Designing a minibinder against the phosphorylation site of PTS HPr

The target is the PTS HPr component phosphorylation site protein from Oscillospiraceae.

Target sequence: MVTEYTAYKIRFTTVKEVQQFIRLANMVGYTIDLKQSHYCVNASSIVGIFALDLENEVIMFVPTEHEKNAEEMFAEFIIK

Starting minibinder: SRENRRRLEELQAEWRAVQASGAPDRPLAARIAASTEEAADFLRYLLQRGEDDDIQIAVTELLLPFGKKLREVERRLQ

Co-folded model of the target and the binder:
């Protein structure tokens, strides 16, 4: 069985938003992957997150079965 | 707490020492990576306990230049 993922474009405006994202990513209980250029990191990895260029857009991958929760919890970071 | 504030100050001092370091080399890259891991462990500890939101933000703010510096040093070592 293959897990489907839904992709969201995200961006961080402030240091507080980065801290809040890290908190939420470690609370939600499902796996979140972040991709930027050639980097792919697990959002539960604090070291991994800071390997990304957080001044620019990041693509967040969430299991589709959790997309409603993710849209609610991460709304402030999601861009179109 | 006073202990968490002290640990933040130690990390801030480490960043200042990294900024003062000379040309990028493998020992500097290793030092930055170790400091990044230490700061990340501290942030995880604070998150798990729900402690010191202001310190959590300060550690997050510190991790940004650590990550940027490490990427820069590693690129130059290629």
């Amino acid at each position: 069985m293959v897990t489907e993922y839904t992709a969201y474009k995200i961006r961080f405006t402030t240091v507080k938003e980065v801290q809040q994202f890290i908190r939420l990513a470690n609370m939600v209980g499902y796996t979140i992957d972040l991709k930027q250029s050639h980097y792919c990191v697990n959002a539960s990895s604090i070291v991994g997150i800071f390997a990304l260029d957080l001044e620019n857009e990041v693509i967040m991958f969430v299991p589709t079965e959790h997309e409603k929760n993710a849209e609610e919890m991460f709304a402030e970071f999601i861009i179109k | 707490s006073r202990e968490n504030r002290r640990r933040l100050e130690e990390l801030q001092a480490e960043w200042r020492a990294v900024q003062a370091s000379g040309a990028p080399d493998r020992p500097l890259a290793a030092r930055i990576a170790a400091s990044t891991e230490e700061a990340a462990d501290f942030l995880r500890y604070l998150l798990q306990r729900g402690e010191d939101d202001d310190i959590q933000i300060a550690v997050t703010e510190l991790l940004l230049p650590f990550g940027k510096k490490l990427r820069e040093v590693e690129r130059r070592l290629q």

All structures and binding outcomes here are computational estimates, and none has been measured.

1. The first candidate changes Leu47 to Asp and Glu61 to Leu in the starting design, which is the template (the best design so far). Binder Leu47, in helix 2, rests against target Arg23, and Glu61, in helix 3, against target Val15. The pair is predicted to weaken binding greatly. No reliable bound arrangement emerges, so any attraction between Asp47 and the arginine is apparently not enough, and either replacement could be responsible.

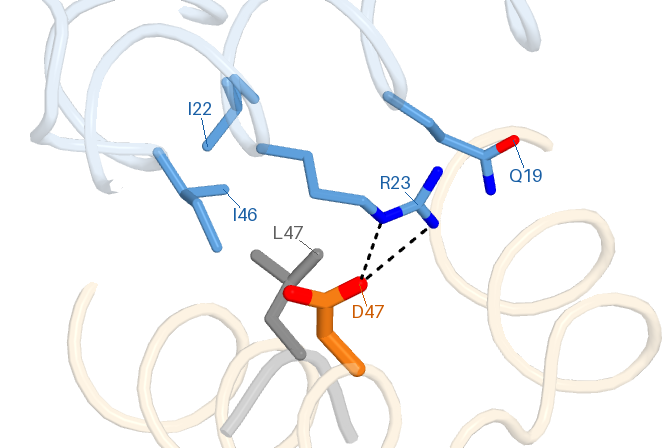
Leu47 to Asp near target Gln19, Ile22, Arg23 and Ile46, with the old side chain in gray, the new one in orange and target residues in blue. The close-ups each come from a single predicted structure, whose polar contacts are dashed; the description keeps to bonds found in a majority of the models.

2. Next come Arg44 to His in helix 2 and Leu63 to Gly in helix 3. Arg44 hydrogen bonds to target Asn26 and the Ser44 backbone and touches Ile46, while binder Leu63 lies against target Phe50. Predicted binding is far weaker, and the complex cannot be modelled with confidence. Histidine lacks arginine's reach, and glycine both removes a nonpolar side chain and tends to loosen a helix, so both may contribute.

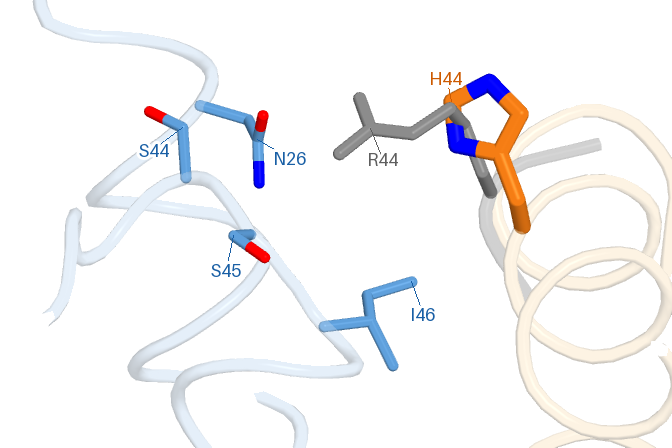
Arg44 to His, shown with target Asn26, Ser44, Ser45 and Ile46.

3. This candidate combines Ala40 to Asn with Leu64 to Ile. Ala40, in helix 2, contacts target Ile46, and Leu64, in helix 3, contacts target Phe50 and Leu54. The replacements are predicted to weaken binding sharply, leaving the binder's position uncertain. Asparagine may put a polar amide against a hydrophobic surface, and isoleucine, branched closer to the backbone, may fit less well than leucine.

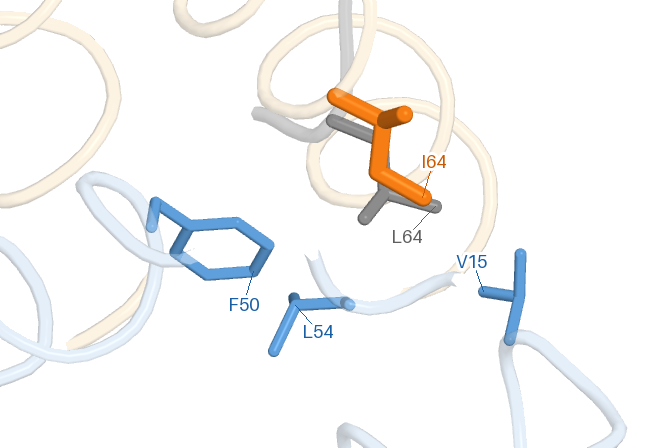
Leu64 to Ile beside target Val15, Phe50 and Leu54.

4. Gln56 to Arg is tried alone. This helix 3 glutamine lies against target Gln19 and hydrogen bonds to it. A large loss of binding is predicted, with no trustworthy new contacts to inspect. A glutamine amide can both donate and accept hydrogen bonds, whereas arginine's side chain only donates, and its charge may be unwelcome near target Arg23.

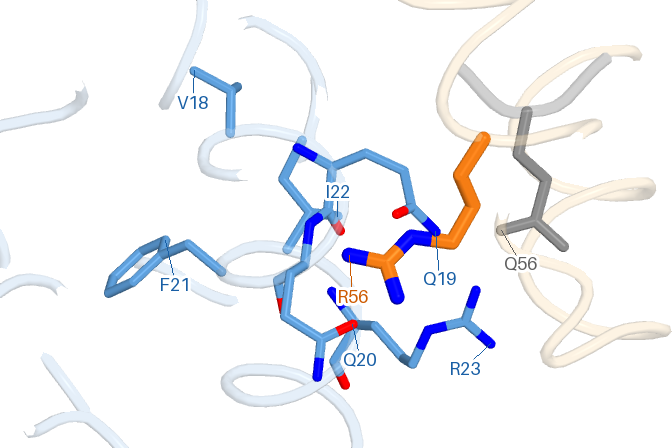
Gln56 to Arg, overlaid on the template's pose, with target residues Val18 through Arg23.

5. Ala40 to Leu enlarges the small binder side chain that meets target Ile46. Modelled binding weakens severely, and no dependable complex results. Leucine suits isoleucine chemically, so size is the likelier problem: helix 2 may sit too close to the target for more than a methyl group. That would also fit the earlier candidate carrying asparagine here.

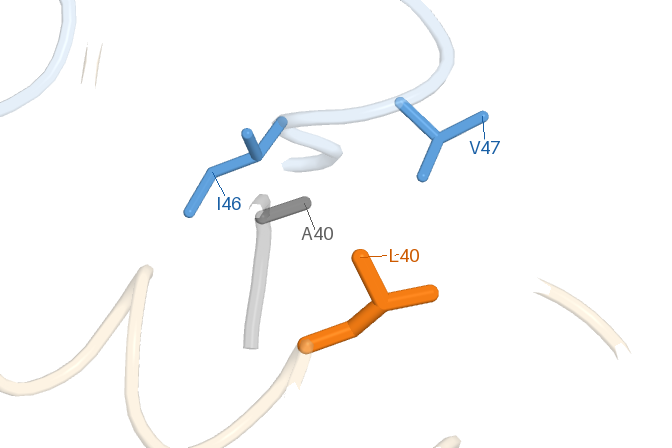
Ala40 to Leu next to target Ile46 and Val47.

6. Here Leu43 to Ile accompanies Gln56 to Asp. Leu43, in helix 2, nestles against target Ile22 and Ile46, and Gln56 is the partner of target Gln19. Together they are predicted to weaken binding by a wide margin. The binder cannot be placed reliably, but aspartate may be too short to keep the hydrogen bond, and isoleucine may disturb the nonpolar fit.

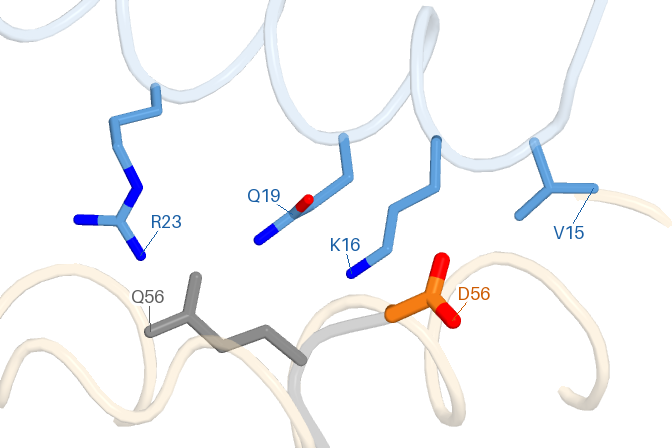
Gln56 to Asp with target Val15, Lys16, Gln19 and Arg23.

7. Glu61 to Thr shortens and neutralizes the binder residue lying against target Val15. On its own, this is predicted to weaken binding greatly, and the docking becomes uncertain. Glutamate's methylene groups may cover the valine while its charge complements nearby target Lys16, although the template shows no such salt bridge. Threonine is also a poorer helix former.

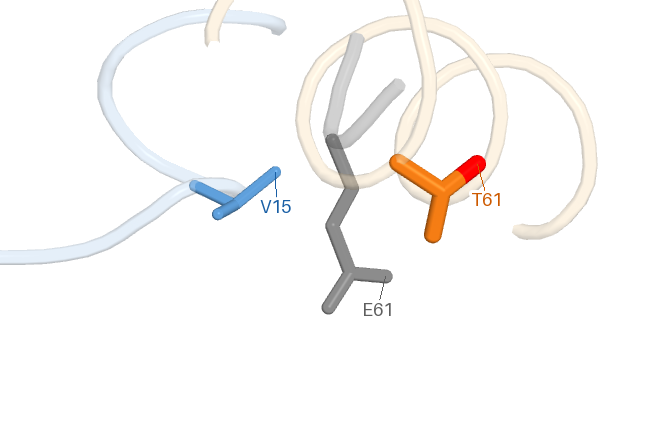
Glu61 to Thr, superimposed on the template's pose beside target Val15.

8. Two earlier replacements now appear together, Leu43 to Ile and Glu61 to Leu. In the template, Leu43 touches target Ile22 and Ile46, and Glu61 touches target Val15. The prediction is much weaker binding, without a credible bound structure. Both new side chains are hydrophobic, so simply matching nonpolar with nonpolar seems insufficient, though the two effects cannot be separated.

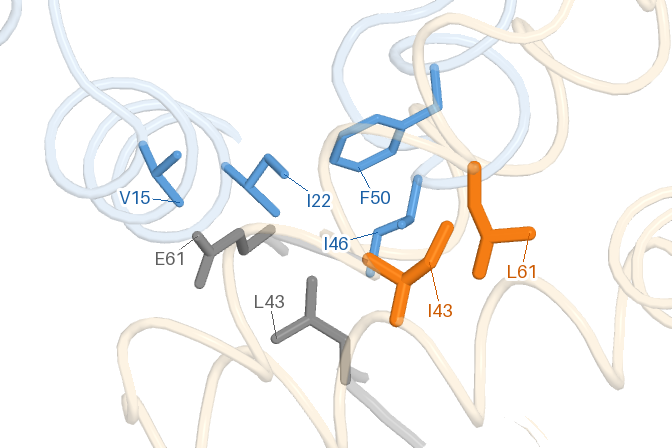
Leu43 to Ile and Glu61 to Leu, placed on the template's pose with target Val15, Ile22, Ile46 and Phe50.

9. Ile57 to Gln is paired with Glu61 to Leu, one turn along helix 3. Ile57 lies against target Lys16 and Gln19, next to the Glu61 contact with target Val15. Binding is predicted to fall steeply, and no convincing arrangement is found. Every candidate lacking Glu61 has fared badly, so this result says little about glutamine at position 57 itself.

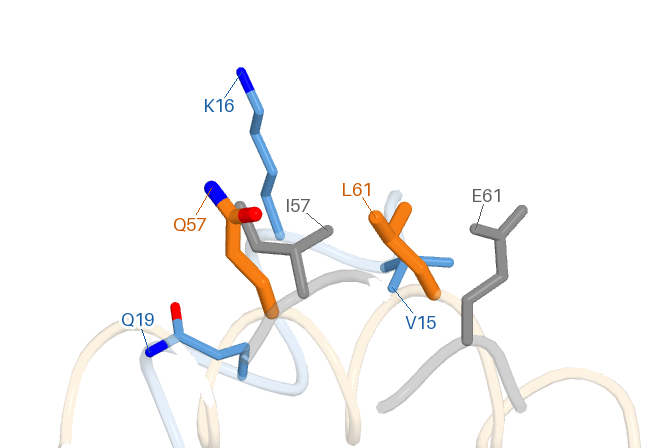
Ile57 to Gln and Glu61 to Leu, overlaid on the template's pose with target Val15, Lys16 and Gln19.

10. Phe66 to Leu and Glu74 to Arg alter two helix 3 residues that make no consistent contact with the target. The combination is predicted to strengthen binding, and it becomes the template. Neither new residue makes a lasting contact either, so direct interactions do not explain the gain. An indirect effect on helix packing or surface charge is possible.

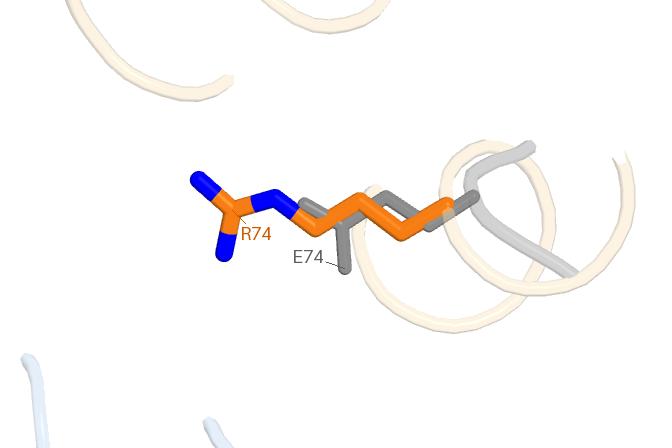
Glu74 to Arg, with no target residue near enough to be drawn.

11. On this new template, the replacement is Arg71 to Gln. The helix 3 arginine hydrogen bonds to the backbone of target Phe50 and Leu52 and leans on the target's loop residues Leu52 and Asp53. The change is predicted to weaken binding markedly. Gln71 touches only target Ala51, the binder shifts, and its Gln56 no longer packs against target Gln19. Arginine's length and multiple hydrogen bond donors probably anchor this end of the helix.

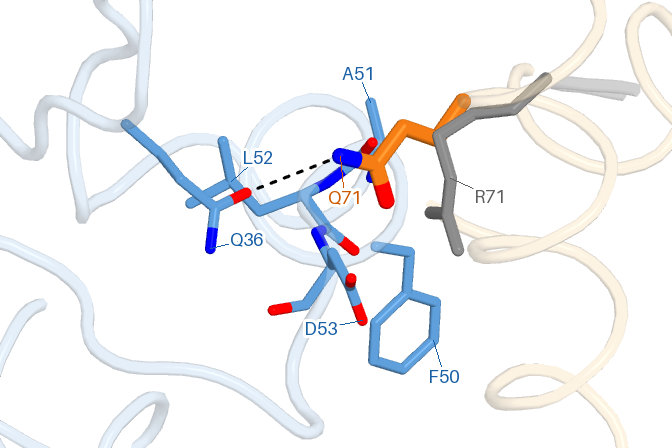
Arg71 to Gln among target Gln36, Phe50, Ala51, Leu52 and Asp53.

12. This candidate carries Ile57 to Thr and Leu64 to Tyr. In the template, Ile57 only grazes target Val15 and Lys16, while Leu64 sits among target Val15, Phe50 and Leu54. Computed binding is far weaker. Thr57 has no stable contact, and Tyr64 keeps Phe50 and Leu54 but loses Val15. The binder moves, bringing its Ile55 onto target Gln19 and its Val59 onto target Val15 and Phe50. Binder Asp53 loses a salt bridge to target Arg23, and binder Gln56 lets go of Gln19. The bulky tyrosine may push the helix out of position, though threonine could share the blame.

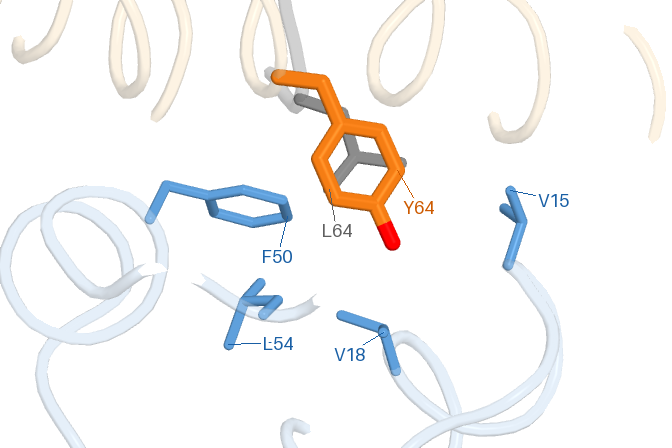
Leu64 to Tyr with target Val15, Val18, Phe50 and Leu54.

13. Arg44 to His returns, this time alone. In the current template, Arg44 merely brushes target Ile46. The replacement is predicted to weaken binding drastically, and the complex is no longer well defined. So light a contact does not explain the loss; arginine's charge or its greater preference for helices may matter.

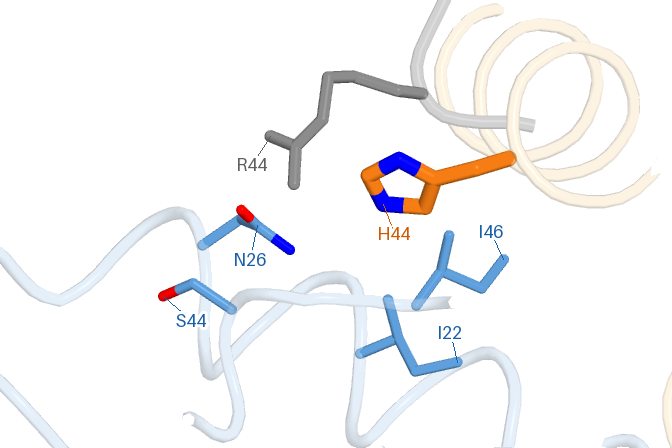
Arg44 to His near target Ile22, Asn26, Ser44 and Ile46.

14. Leu63 to Ile and Gly67 to Glu change two helix 3 residues facing target Phe50. Leu63 rests on it, and Gly67 just reaches it. Predicted binding drops a long way, with no reliable placement of the binder. Glycine may leave room for the aromatic ring that a charged glutamate would crowd, or isoleucine may fit the ring poorly.

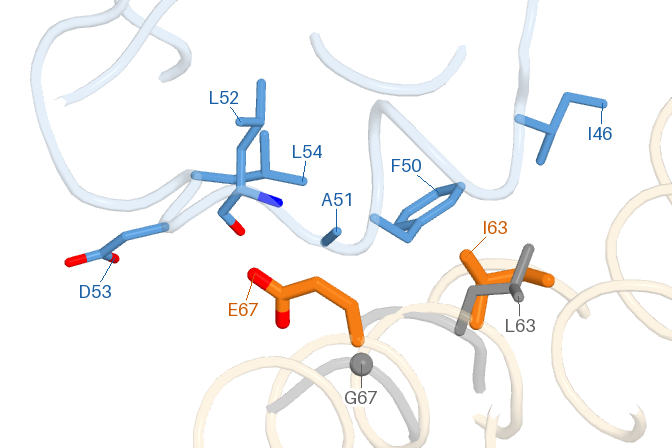
Gly67 to Glu and Leu63 to Ile with target Ile46 and Phe50 through Leu54.

15. Thr60 to Ile changes a helix 3 residue surrounded by target Val15, Val18, Gln19 and Phe50. This is predicted to strengthen binding, and the candidate becomes the template. Ile60 touches the same residues, probably suiting this mostly nonpolar site because it keeps threonine's branched shape while trading the hydroxyl for hydrocarbon. Elsewhere, binder Asp53 gains a salt bridge to target Lys16 and a hydrogen bond to Gln19, and binder Ile57 settles against target Val15. The gain comes despite lost packing of Leu47 on target Arg23 and Gln56 on target Gln19, and a lost hydrogen bond from Arg71 to the target's Phe50 backbone.

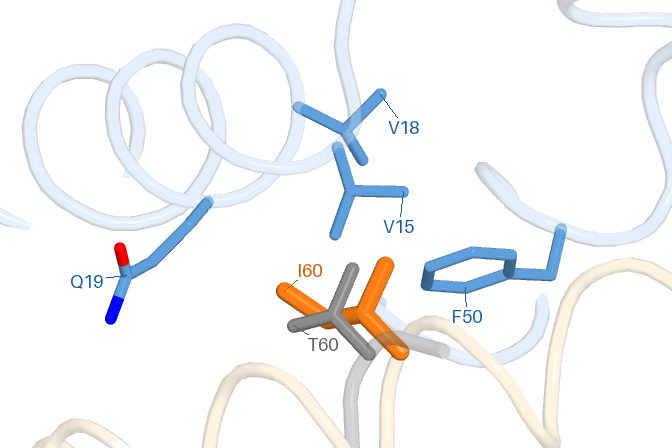
Thr60 to Ile among target Val15, Val18, Gln19 and Phe50.

16. Arg74 to Glu restores the starting residue at a position where the arginine has no persistent target contact. Predicted binding is essentially unchanged, and the template keeps Arg74. Glu74 does not engage the target either. Charge here seems unimportant, which suggests that Phe66 to Leu supplied the gain in candidate 10, although that comparison lacked Ile60.

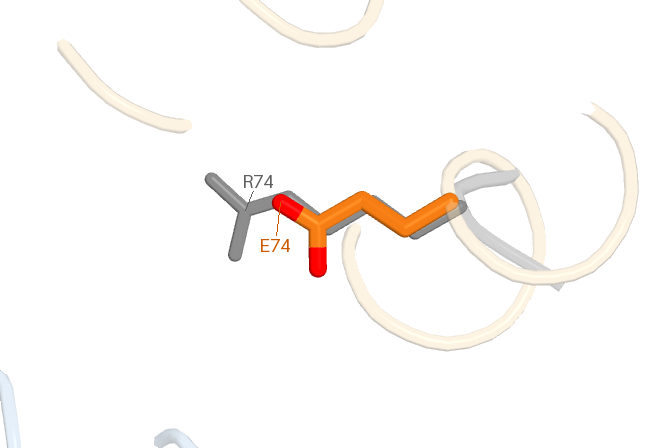
Arg74 to Glu, with no target residue close enough to show.

The best design is candidate 15, which carries Thr60 to Ile, Phe66 to Leu and Glu74 to Arg. It is predicted to bind far more strongly than the starting design, and its interface is modelled with confidence.

Final sequence: SRENRRRLEELQAEWRAVQASGAPDRPLAARIAASTEEAADFLRYLLQRGEDDDIQIAVIELLLPLGKKLREVRRRLQ

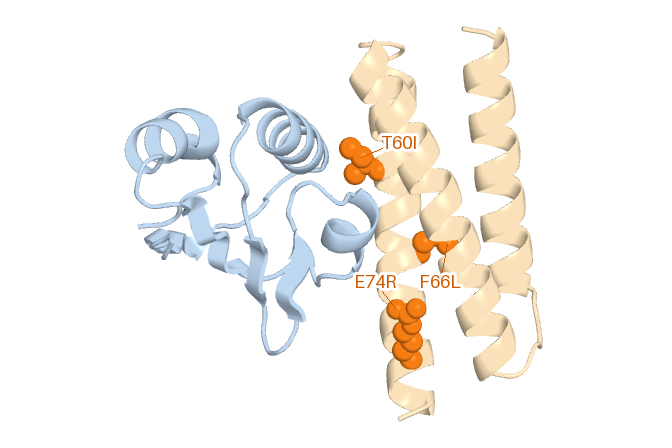
The whole final complex, with the target in pale blue, the binder in pale orange and side chains that differ from the start as orange spheres.

The predictions favor a binder that covers the target's hydrophobic patch with closely fitted aliphatic side chains. At the center, isoleucine is preferred to threonine at binder position 60, facing target Val15, Val18 and Phe50. Binder Leu63 and Leu64 extend the cover over target Phe50 and Leu54, while Leu43 and a small residue, alanine, at position 40 meet target Ile46. The leucines at 43, 63 and 64, like Ile57 and Gly67, were only replaced in pairs, so their individual importance is less certain.

Around that patch, the predictions favor particular polar residues: Gln56 to hydrogen bond with target Gln19, Glu61 beside target Val15, and Arg71 to reach the target's Leu52 backbone and Asp53. The binder's own Asp53 pairs with target Lys16 in the final model. Arg44 is worth keeping despite its faint contact, and Leu66 appears to help indirectly, while position 74 accepts either charge. The changes to avoid are extra bulk at position 40, arginine at 56, threonine at 61, and shorter side chains in place of the arginines at 44 and 71.